Designing a minibinder against FrzG

The target is the CheB-type methylesterase domain of the protein-glutamate methylesterase FrzG from Myxococcus xanthus.

Target sequence: PYPLVAIAASLGGPKAVAQVLRMIPRAFPAPIAYCQHISDGFTEGLAHWLSNETALRVLEAEHDVLMAPGTVYIAPSGSHLLVRPEGRLELDAGPALRGFRPSCDMLLTSAGESFGPRCIGVILTGMGRDGARGLKEIRERGGRTIAQDEASSVVWGMPREAVLMGAAHEVLPLSRIGAALMQWVDVC

Starting binder sequence: MSLDEIIEKKVKELDEKYKKEGYDMVSEVEIMPVKKDGKDYYLVNINLILLDKDGNIKDYENYWMRID

Here is the predicted structure of the unmutated complex.
Amino acid sequence: PYPLVAIAASLGGPKAVAQVLRMIPRAFPAPIAYCQHISDGFTEGLAHWLSNETALRVLEAEHDVLMAPGTVYIAPSGSHLLVRPEGRLELDAGPALRGFRPSCDMLLTSAGESFGPRCIGVILTGMGRDGARGLKEIRERGGRTIAQDEASSVVWGMPREAVLMGAAHEVLPLSRIGAALMQWVDVC
Amino acid sequence: MSLDEIIEKKVKELDEKYKKEGYDMVSEVEIMPVKKDGKDYYLVNINLILLDKDGNIKDYENYWMRID
């Protein structure tokens, strides 16, 4: 089975994610699951925009779909995106977690649970702490983890919370995260 | 109205809203042109940093909009 990259972002996230993905070729040997804190109704537009910024396919995630390498799956409005064993995606219309649906913590935690050492977690610019616990879960299950550094973050919140709880293997400037993903996916 | 005028109007509205709540506001606008099968539009995110009277950051907000 392929490794998995799971990305969490909030305020400042769309442009940050685009910069990371710009370095990643279409033949990338892993799927990418991506949760962006975003107002209801805007995830389709985000997916379309991001499709023009990267060589990867970018789709809104659908329930009960098996992920494929070289494709980015964005958590849709109104549901939590969960990664299940064998790379099956699940949409959960349950309640918001601490005000967030989709929740970055739910994506990252489920990714770590399902992929363990094959999971690479990334937490990027954003306010609050959603995603920090999930990133730690990835690390605790043997996955590798990256937090965006302060200098390159629009908001040094979510990545700071991850750093403070010991969730991040690496703290990197945004410009280096794509290269790190390329290196790590080869050794998972 | 032009894209810039629409965005400027919304920023002013948000600035007035938060000023009534006791905040000064600093904004950064992300404009994301979307091209889909001849249906071009703009996805816009207005990132807001809310400051108290002393200039300390008290909160962050954002506002998403679509402009056809």

Every structure here, and every gain, loss or lack of change in binding, is a computed estimate rather than a measurement.

What do p.Val34Pro and p.Leu43Lys in the binder mean for binding? Predicted binding falls far below that of the starting design, which remains the best design so far. Originally, Val34 in the binder's first strand rests against the target's helical His48 and Trp49, while Leu43 in the second strand meets the target's Phe42, Gly45 and Leu46. The mutant cannot be placed reliably. Proline may disrupt the strand, and lysine brings charge to a greasy patch, so either could be responsible.

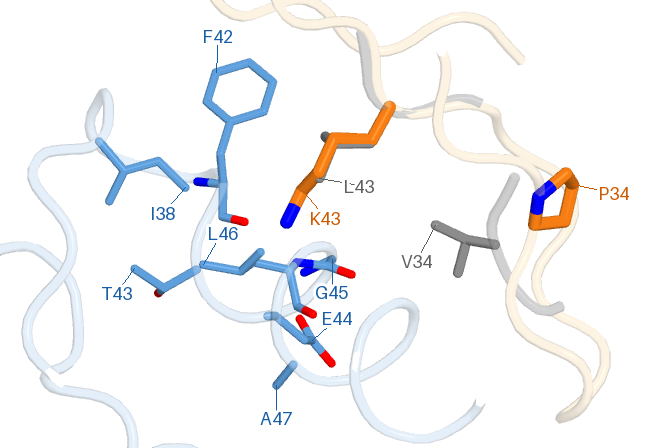
The mutant with p.Val34Pro and p.Leu43Lys is laid onto the earlier pose near target Phe42, Gly45 and Leu46, with old side chains gray, new ones orange and target residues blue. Dashes in these pictures mark polar contacts in a single prediction; a bond that most other predictions lack is treated as absent in the text.

How would p.Ile31Asn and p.Lys36Ile change engagement with the target? They leave predicted engagement about the same, and neither is kept. Binder residue 31, in the first strand, only grazes the target's Lys15 in either form. In a binder loop, Ile36 retains lysine's contact with the target's His48 and also reaches its Glu44, suggesting that a positive charge is not essential here.

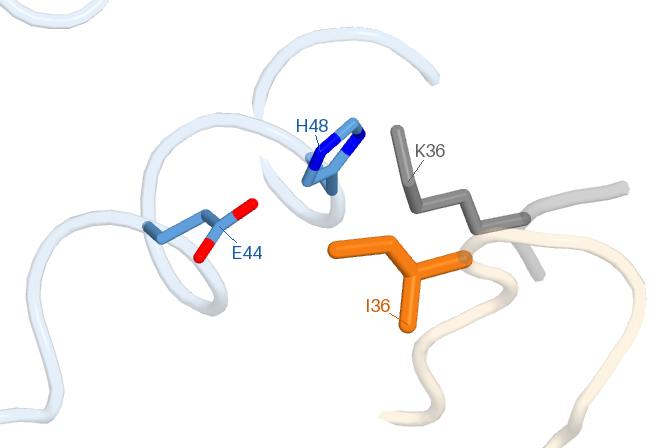
The p.Lys36Ile substitution is shown with target Glu44 and His48.

Would a mutant with p.Ile31Asn and p.Asn47Tyr outcompete the best design so far? No, it is predicted to lose, and it is set aside. Binder Asn31 again just brushes the target's Lys15. In the second strand, Tyr47 extends asparagine's contact with target Leu11 to Gly12 and Val154, and binder Lys36 gains a salt bridge to target Glu44. These additions do not explain the loss. Since Asn31 was tolerated in the previous pair, suspicion falls on the bulky tyrosine.

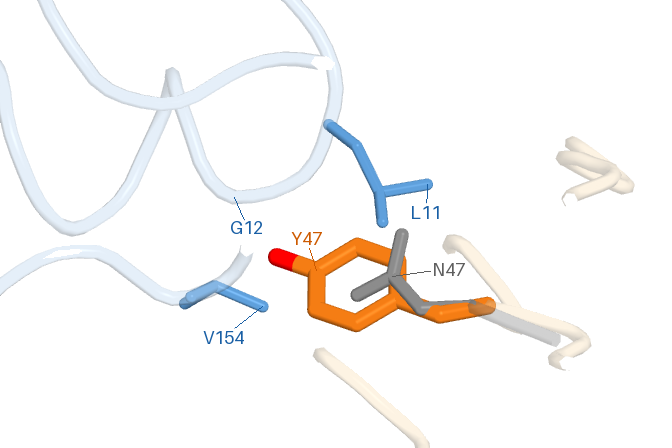
The p.Asn47Tyr substitution is shown with target Leu11, Gly12 and Val154.

How do p.Pro33Ile and p.Val34Gln change affinity? They lower predicted affinity sharply and are discarded. In the binder's first strand, Pro33 lies at the fringe of the target's Trp49, and Val34 sits against His48 and Trp49. No dependable pose emerges for the mutant. Polar glutamine may suit those rings less well than valine does, or losing proline may reshape the strand.

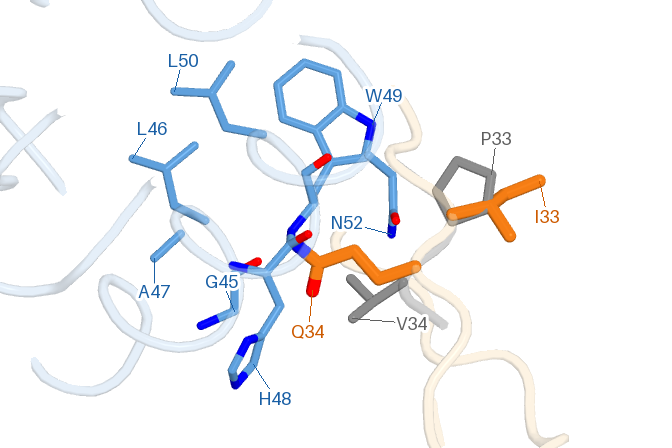
The mutant with p.Pro33Ile and p.Val34Gln is laid onto the earlier pose near target His48, Trp49 and Asn52.

Should the combination of p.Pro33Lys and p.Leu43Phe be avoided? Yes, predicted binding drops steeply, so the starting design stands. The binder again loses Pro33 beside the target's Trp49, along with the leucine that fits against target Phe42, Gly45 and Leu46, and its position becomes uncertain. Phenylalanine is hydrophobic too, but its rigid ring may fit poorly there. The missing proline is an equally possible cause.

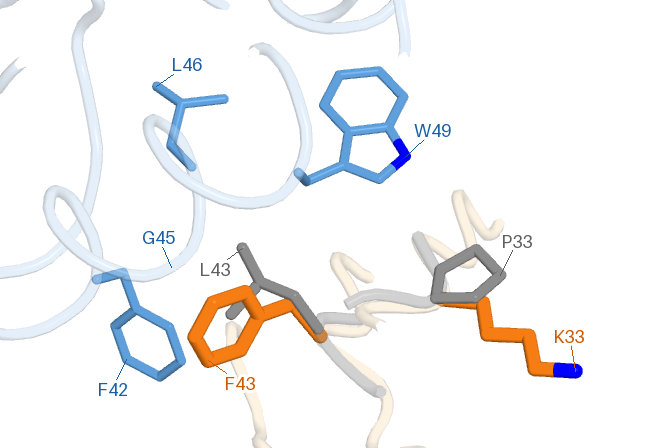
The p.Pro33Lys and p.Leu43Phe substitutions are shown with target Phe42, Gly45, Leu46 and Trp49.

What is the binding consequence of p.Tyr60Trp and p.Asn62Phe? Predicted binding is enhanced, and this mutant becomes the best design so far. Both positions lie in the binder's third strand. Tyr60 touches the target's Leu11, Met127 and Val155, whereas Trp60 lies against Phe100 and Met127. Binder Asn62 has no lasting contact, but Phe62 reaches the target's His37 and Ile38. The larger rings plausibly bury more nonpolar surface on these target loops, though their contributions cannot be separated.

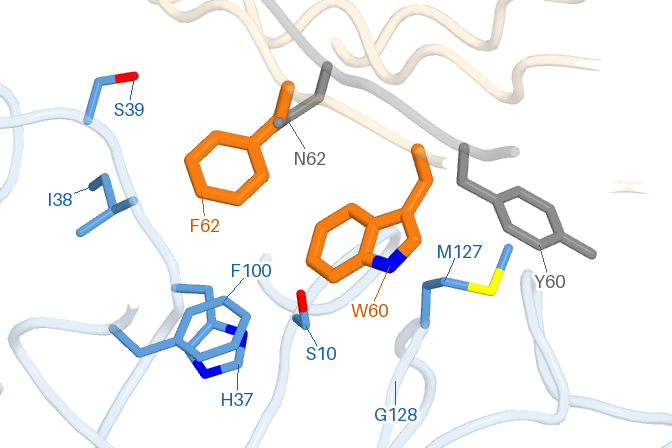
The p.Tyr60Trp and p.Asn62Phe substitutions are shown with target His37, Ile38, Phe100 and Met127.

What would p.Glu28Asn and p.Lys35His do to engagement? They are predicted to weaken it, and the pair is dropped. In the binder's first strand, Asn28 touches the target's Leu11, where glutamate had no steady partner. Binder loop residue 35 keeps its backbone hydrogen bond to the target's Asn52. The contacts offer no clear reason for the decline.

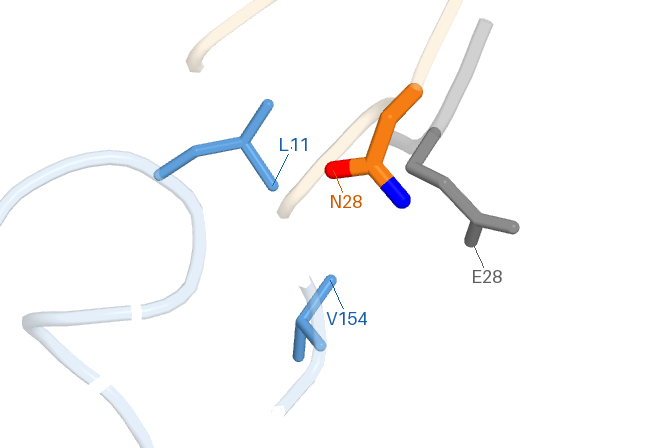
The p.Glu28Asn substitution is shown with target Leu11 and Val154.

Could a mutant with p.Lys36Arg and p.Tyr41Trp outcompete the best design so far? No, it is predicted to lose by a wide margin and is not kept. Binder Lys36 rests on the target's His48, and Tyr41, in the second strand, skims target Gly45 and His48. Neither replacement holds a steady contact, and binder Glu30 loses touch with target Gly12. The larger side chains may be hard to accommodate beside this target helix.

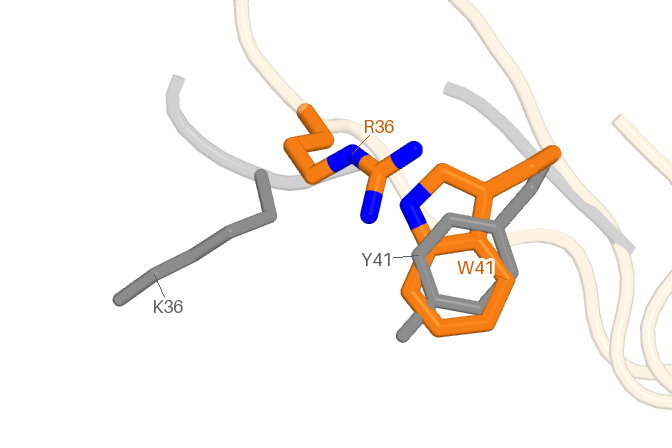
The p.Lys36Arg and p.Tyr41Trp substitutions are shown with the old binder laid onto the new pose and no target residue close enough to draw.

What happens to affinity with p.Ile57Glu and p.Trp60Phe? Predicted affinity hardly changes, so the best design so far stays. Binder loop residue 57 goes from resting on the target's Met127 to merely grazing it. Binder Phe60 keeps Met127 and trades target Phe100 for Leu11, while the backbone bond from binder Lys35 to target Asn52 disappears. A smaller aromatic ring seems workable at position 60, at least in this pairing.

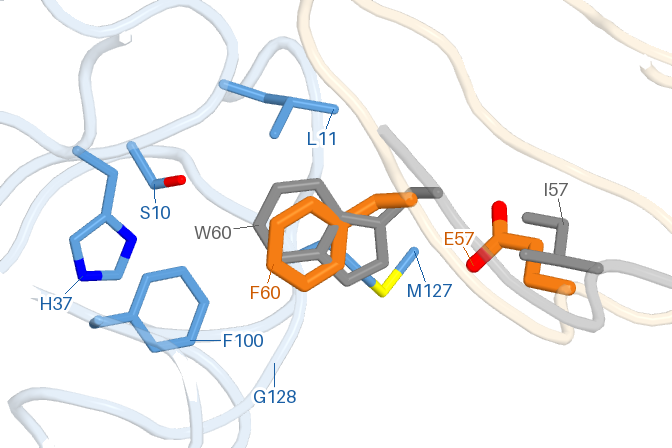
The p.Ile57Glu and p.Trp60Phe substitutions are shown with target Leu11, Phe100 and Met127.

Is the pairing of p.Tyr41Gln and p.Trp60Tyr one to avoid? Yes, predicted binding drops heavily, and neither is adopted. Binder Gln41 lacks tyrosine's light touch on target Gly45 and His48, while Tyr60 leaves target Phe100 and returns to Leu11, Met127 and Val155. Binder Arg66 gains contacts with target Gly41 and Phe42, but binder Lys35 and Lys36 let go of target Asn52 and His48. Both mutants that replace Tyr41 fare badly, hinting that it matters more than its faint contacts suggest.

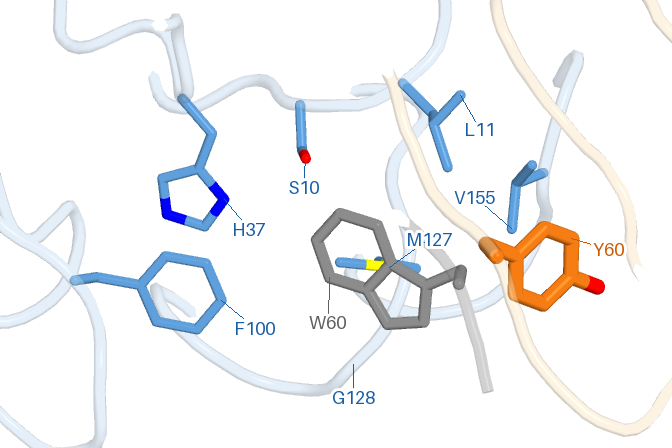
The p.Trp60Tyr substitution is shown with target Leu11, Phe100, Met127 and Val155.

What do p.Asp37His and p.Asn47Asp mean for binding? Predicted binding improves, and both carry forward into a new best design so far. Binder loop residue 37 has no steady target contact before or after. Binder Asp47 stays against the target's Leu11 and adds a hydrogen bond to the backbone of Gly12, while binder Trp60 now also reaches Leu11. A small carboxylate is well suited to accepting a bond from an exposed backbone amide. That may explain the gain, although an indirect effect of the new histidine remains possible.

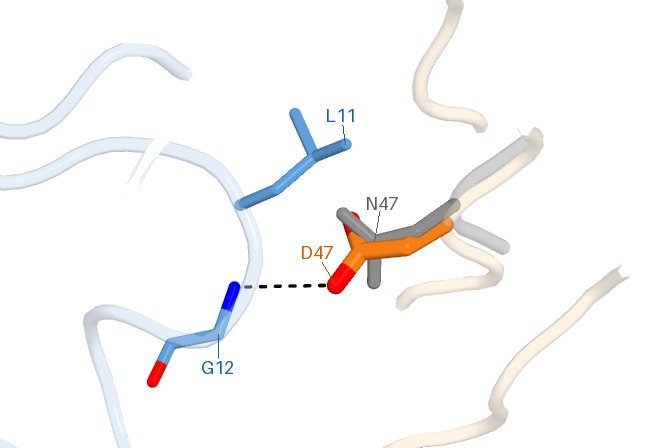
The p.Asn47Asp substitution is shown with target Leu11 and Gly12.

How would p.Glu28Asn and p.Leu51Lys alter engagement? They strengthen predicted engagement, making this mutant the best design so far. Binder Asn28 settles against the target's Val154, which glutamate only brushed. Binder residue 51, in the second strand, makes no lasting contact in either form, and binder Glu30 loses a contact with target Pro14. A shorter, neutral side chain may sit more easily beside valine. Yet Asn28 also appeared in a losing mutant, so the accompanying substitution or the surrounding design probably matters.

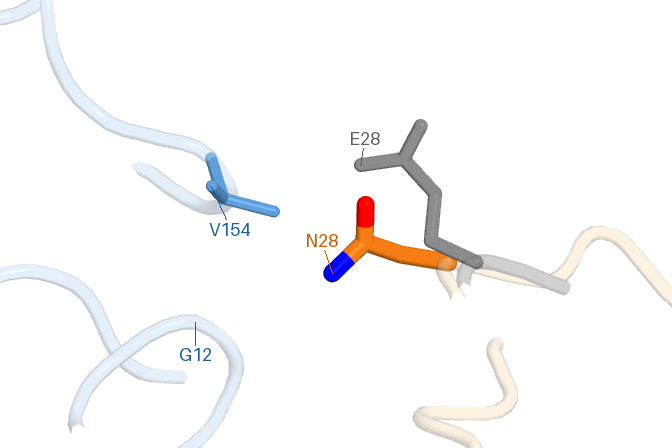
The p.Glu28Asn substitution is shown with target Gly12 and Val154.

Would a mutant with p.Lys36Met and p.Leu48Met outcompete the best design so far? Plausibly not, as the two are predicted to be evenly matched, and neither substitution is kept. Binder Met36 lies on the target's His48 as lysine does, and Met48 in the second strand remains at the margin of target Leu11. Binder Glu30 loses its hydrogen bond to target Lys15, and binder Ile49 leaves target Met127, with no evident net cost. Position 36 again seems to accept an uncharged side chain.

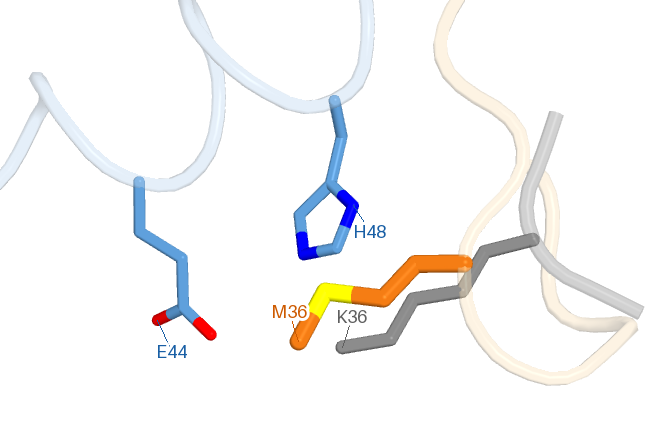
The p.Lys36Met substitution is shown with target Glu44 and His48.

How do p.Glu30Arg and p.Leu43Met affect affinity? They lower predicted affinity greatly and are rejected. Glu30, in the binder's first strand, touches the target's Gly12 and Lys15 and hydrogen-bonds to the Lys15 backbone, while binder Leu43 covers target Phe42 and Gly45. The mutant finds no convincing pose. Arginine may be repelled near the lysine, and flexible methionine may not reproduce leucine's fit.

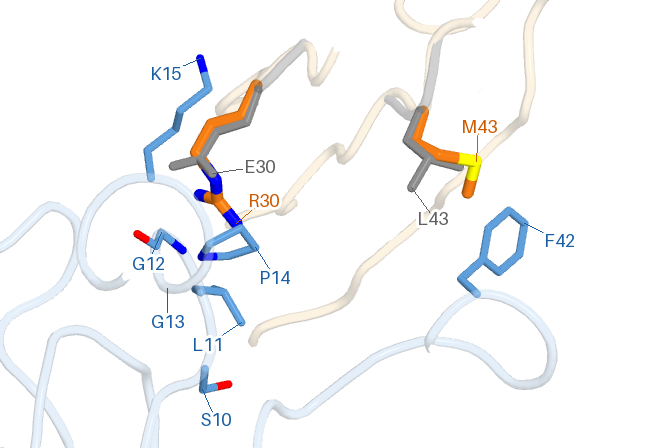
The mutant with p.Glu30Arg and p.Leu43Met is laid onto the earlier pose near target Gly12, Lys15 and Phe42.

Should p.Tyr63Phe with p.Arg66Glu be avoided? Yes, predicted binding falls a long way, and the best design so far stands. In the binder's third strand, Tyr63 and Arg66 make only glancing contact with the target's Ser39 and Phe42, respectively, yet the mutant has no reliable placement. Such light contacts do not explain the loss. The missing hydroxyl or reversed charge might act through the binder's own structure.

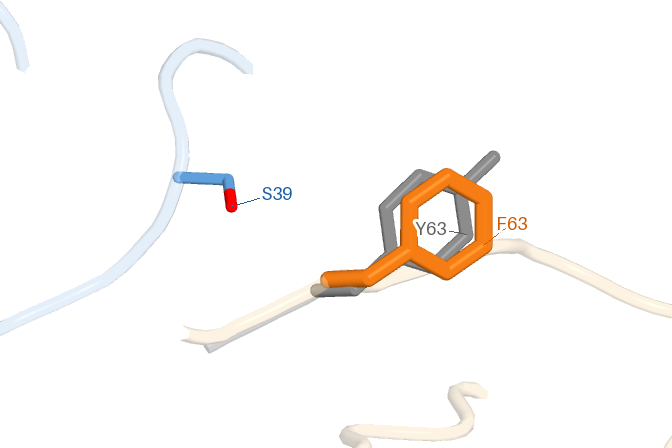
The p.Tyr63Phe substitution is shown near target Ser39, with the mutant laid onto the earlier pose.

What is the binding consequence of p.Met32Ser and p.Lys35Ser? Predicted binding is severely reduced, and the pair is not retained. Met32, in the binder's first strand, lies against the target's Pro14 and Trp49, while binder Lys35 now only skims target Asn52. The mutant's pose is unresolved. Serine is probably too short and polar to replace methionine against those rings, though the loop substitution may contribute.

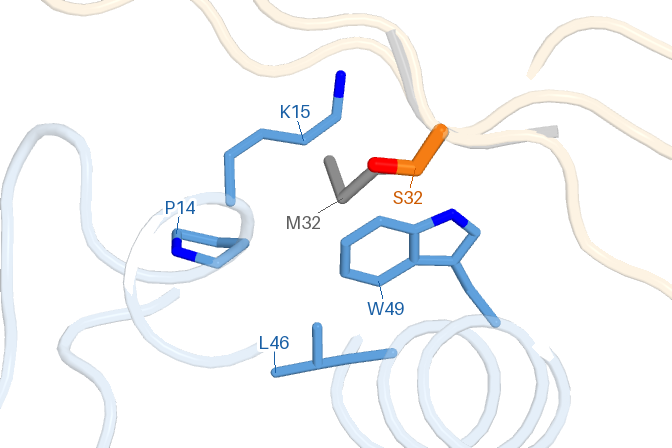
The p.Met32Ser substitution is shown near target Pro14 and Trp49, with the mutant laid onto the earlier pose.

The best design overall carries p.Glu28Asn, p.Asp37His, p.Asn47Asp, p.Leu51Lys, p.Tyr60Trp and p.Asn62Phe. It is predicted to bind far better than the starting design, with a confidently modelled interface.

Final binder sequence: MSLDEIIEKKVKELDEKYKKEGYDMVSNVEIMPVKKHGKDYYLVNIDLILKDKDGNIKDWEFYWMRID

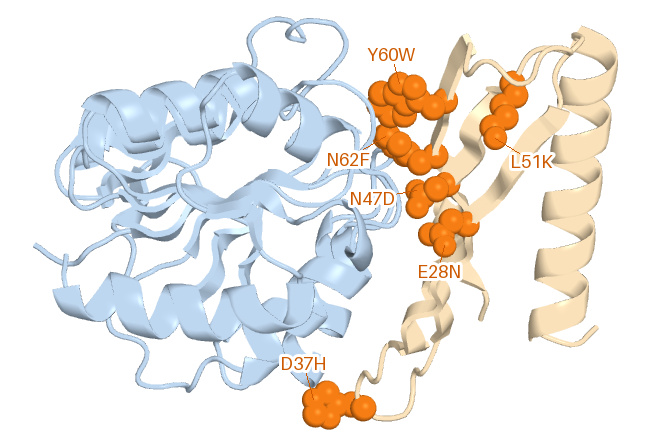
The whole final complex is shown with the target pale blue, the binder pale orange and the side chains that differ from the start as orange spheres.

For this target, the predictions favor a broad hydrophobic face built on binder strands. Aromatic rings line the third strand: Trp60 meets target Leu11, Phe100 and Met127, Phe62 meets target His37 and Ile38, and Trp64 meets target Pro14, Ile38, Ser39 and Phe42. Aliphatic side chains complete the face, with binder Met32 and Val34 around target Trp49, binder Leu43 on target Phe42 and Gly45, and binder Ile49 and Ile57 on target Met127.

Near the target's Gly12 and Lys15, the predictions favor the binder's acidic Glu30 and Asp47, which hydrogen-bond to the target backbone. Binder Asn28 fits beside target Val154, though its benefit is uncertain. Binder position 31, which bonds to target Lys15 through its backbone, and position 36, beside target His48, appear more tolerant.

The predictions argue against reversing the charge at binder position 30, putting a bulky ring at 47, shrinking Met32, replacing Pro33, Val34, Tyr41 or Leu43, or changing Tyr63 and Arg66 together. Each warning rests on paired substitutions, so it marks a position to treat cautiously without establishing a single cause.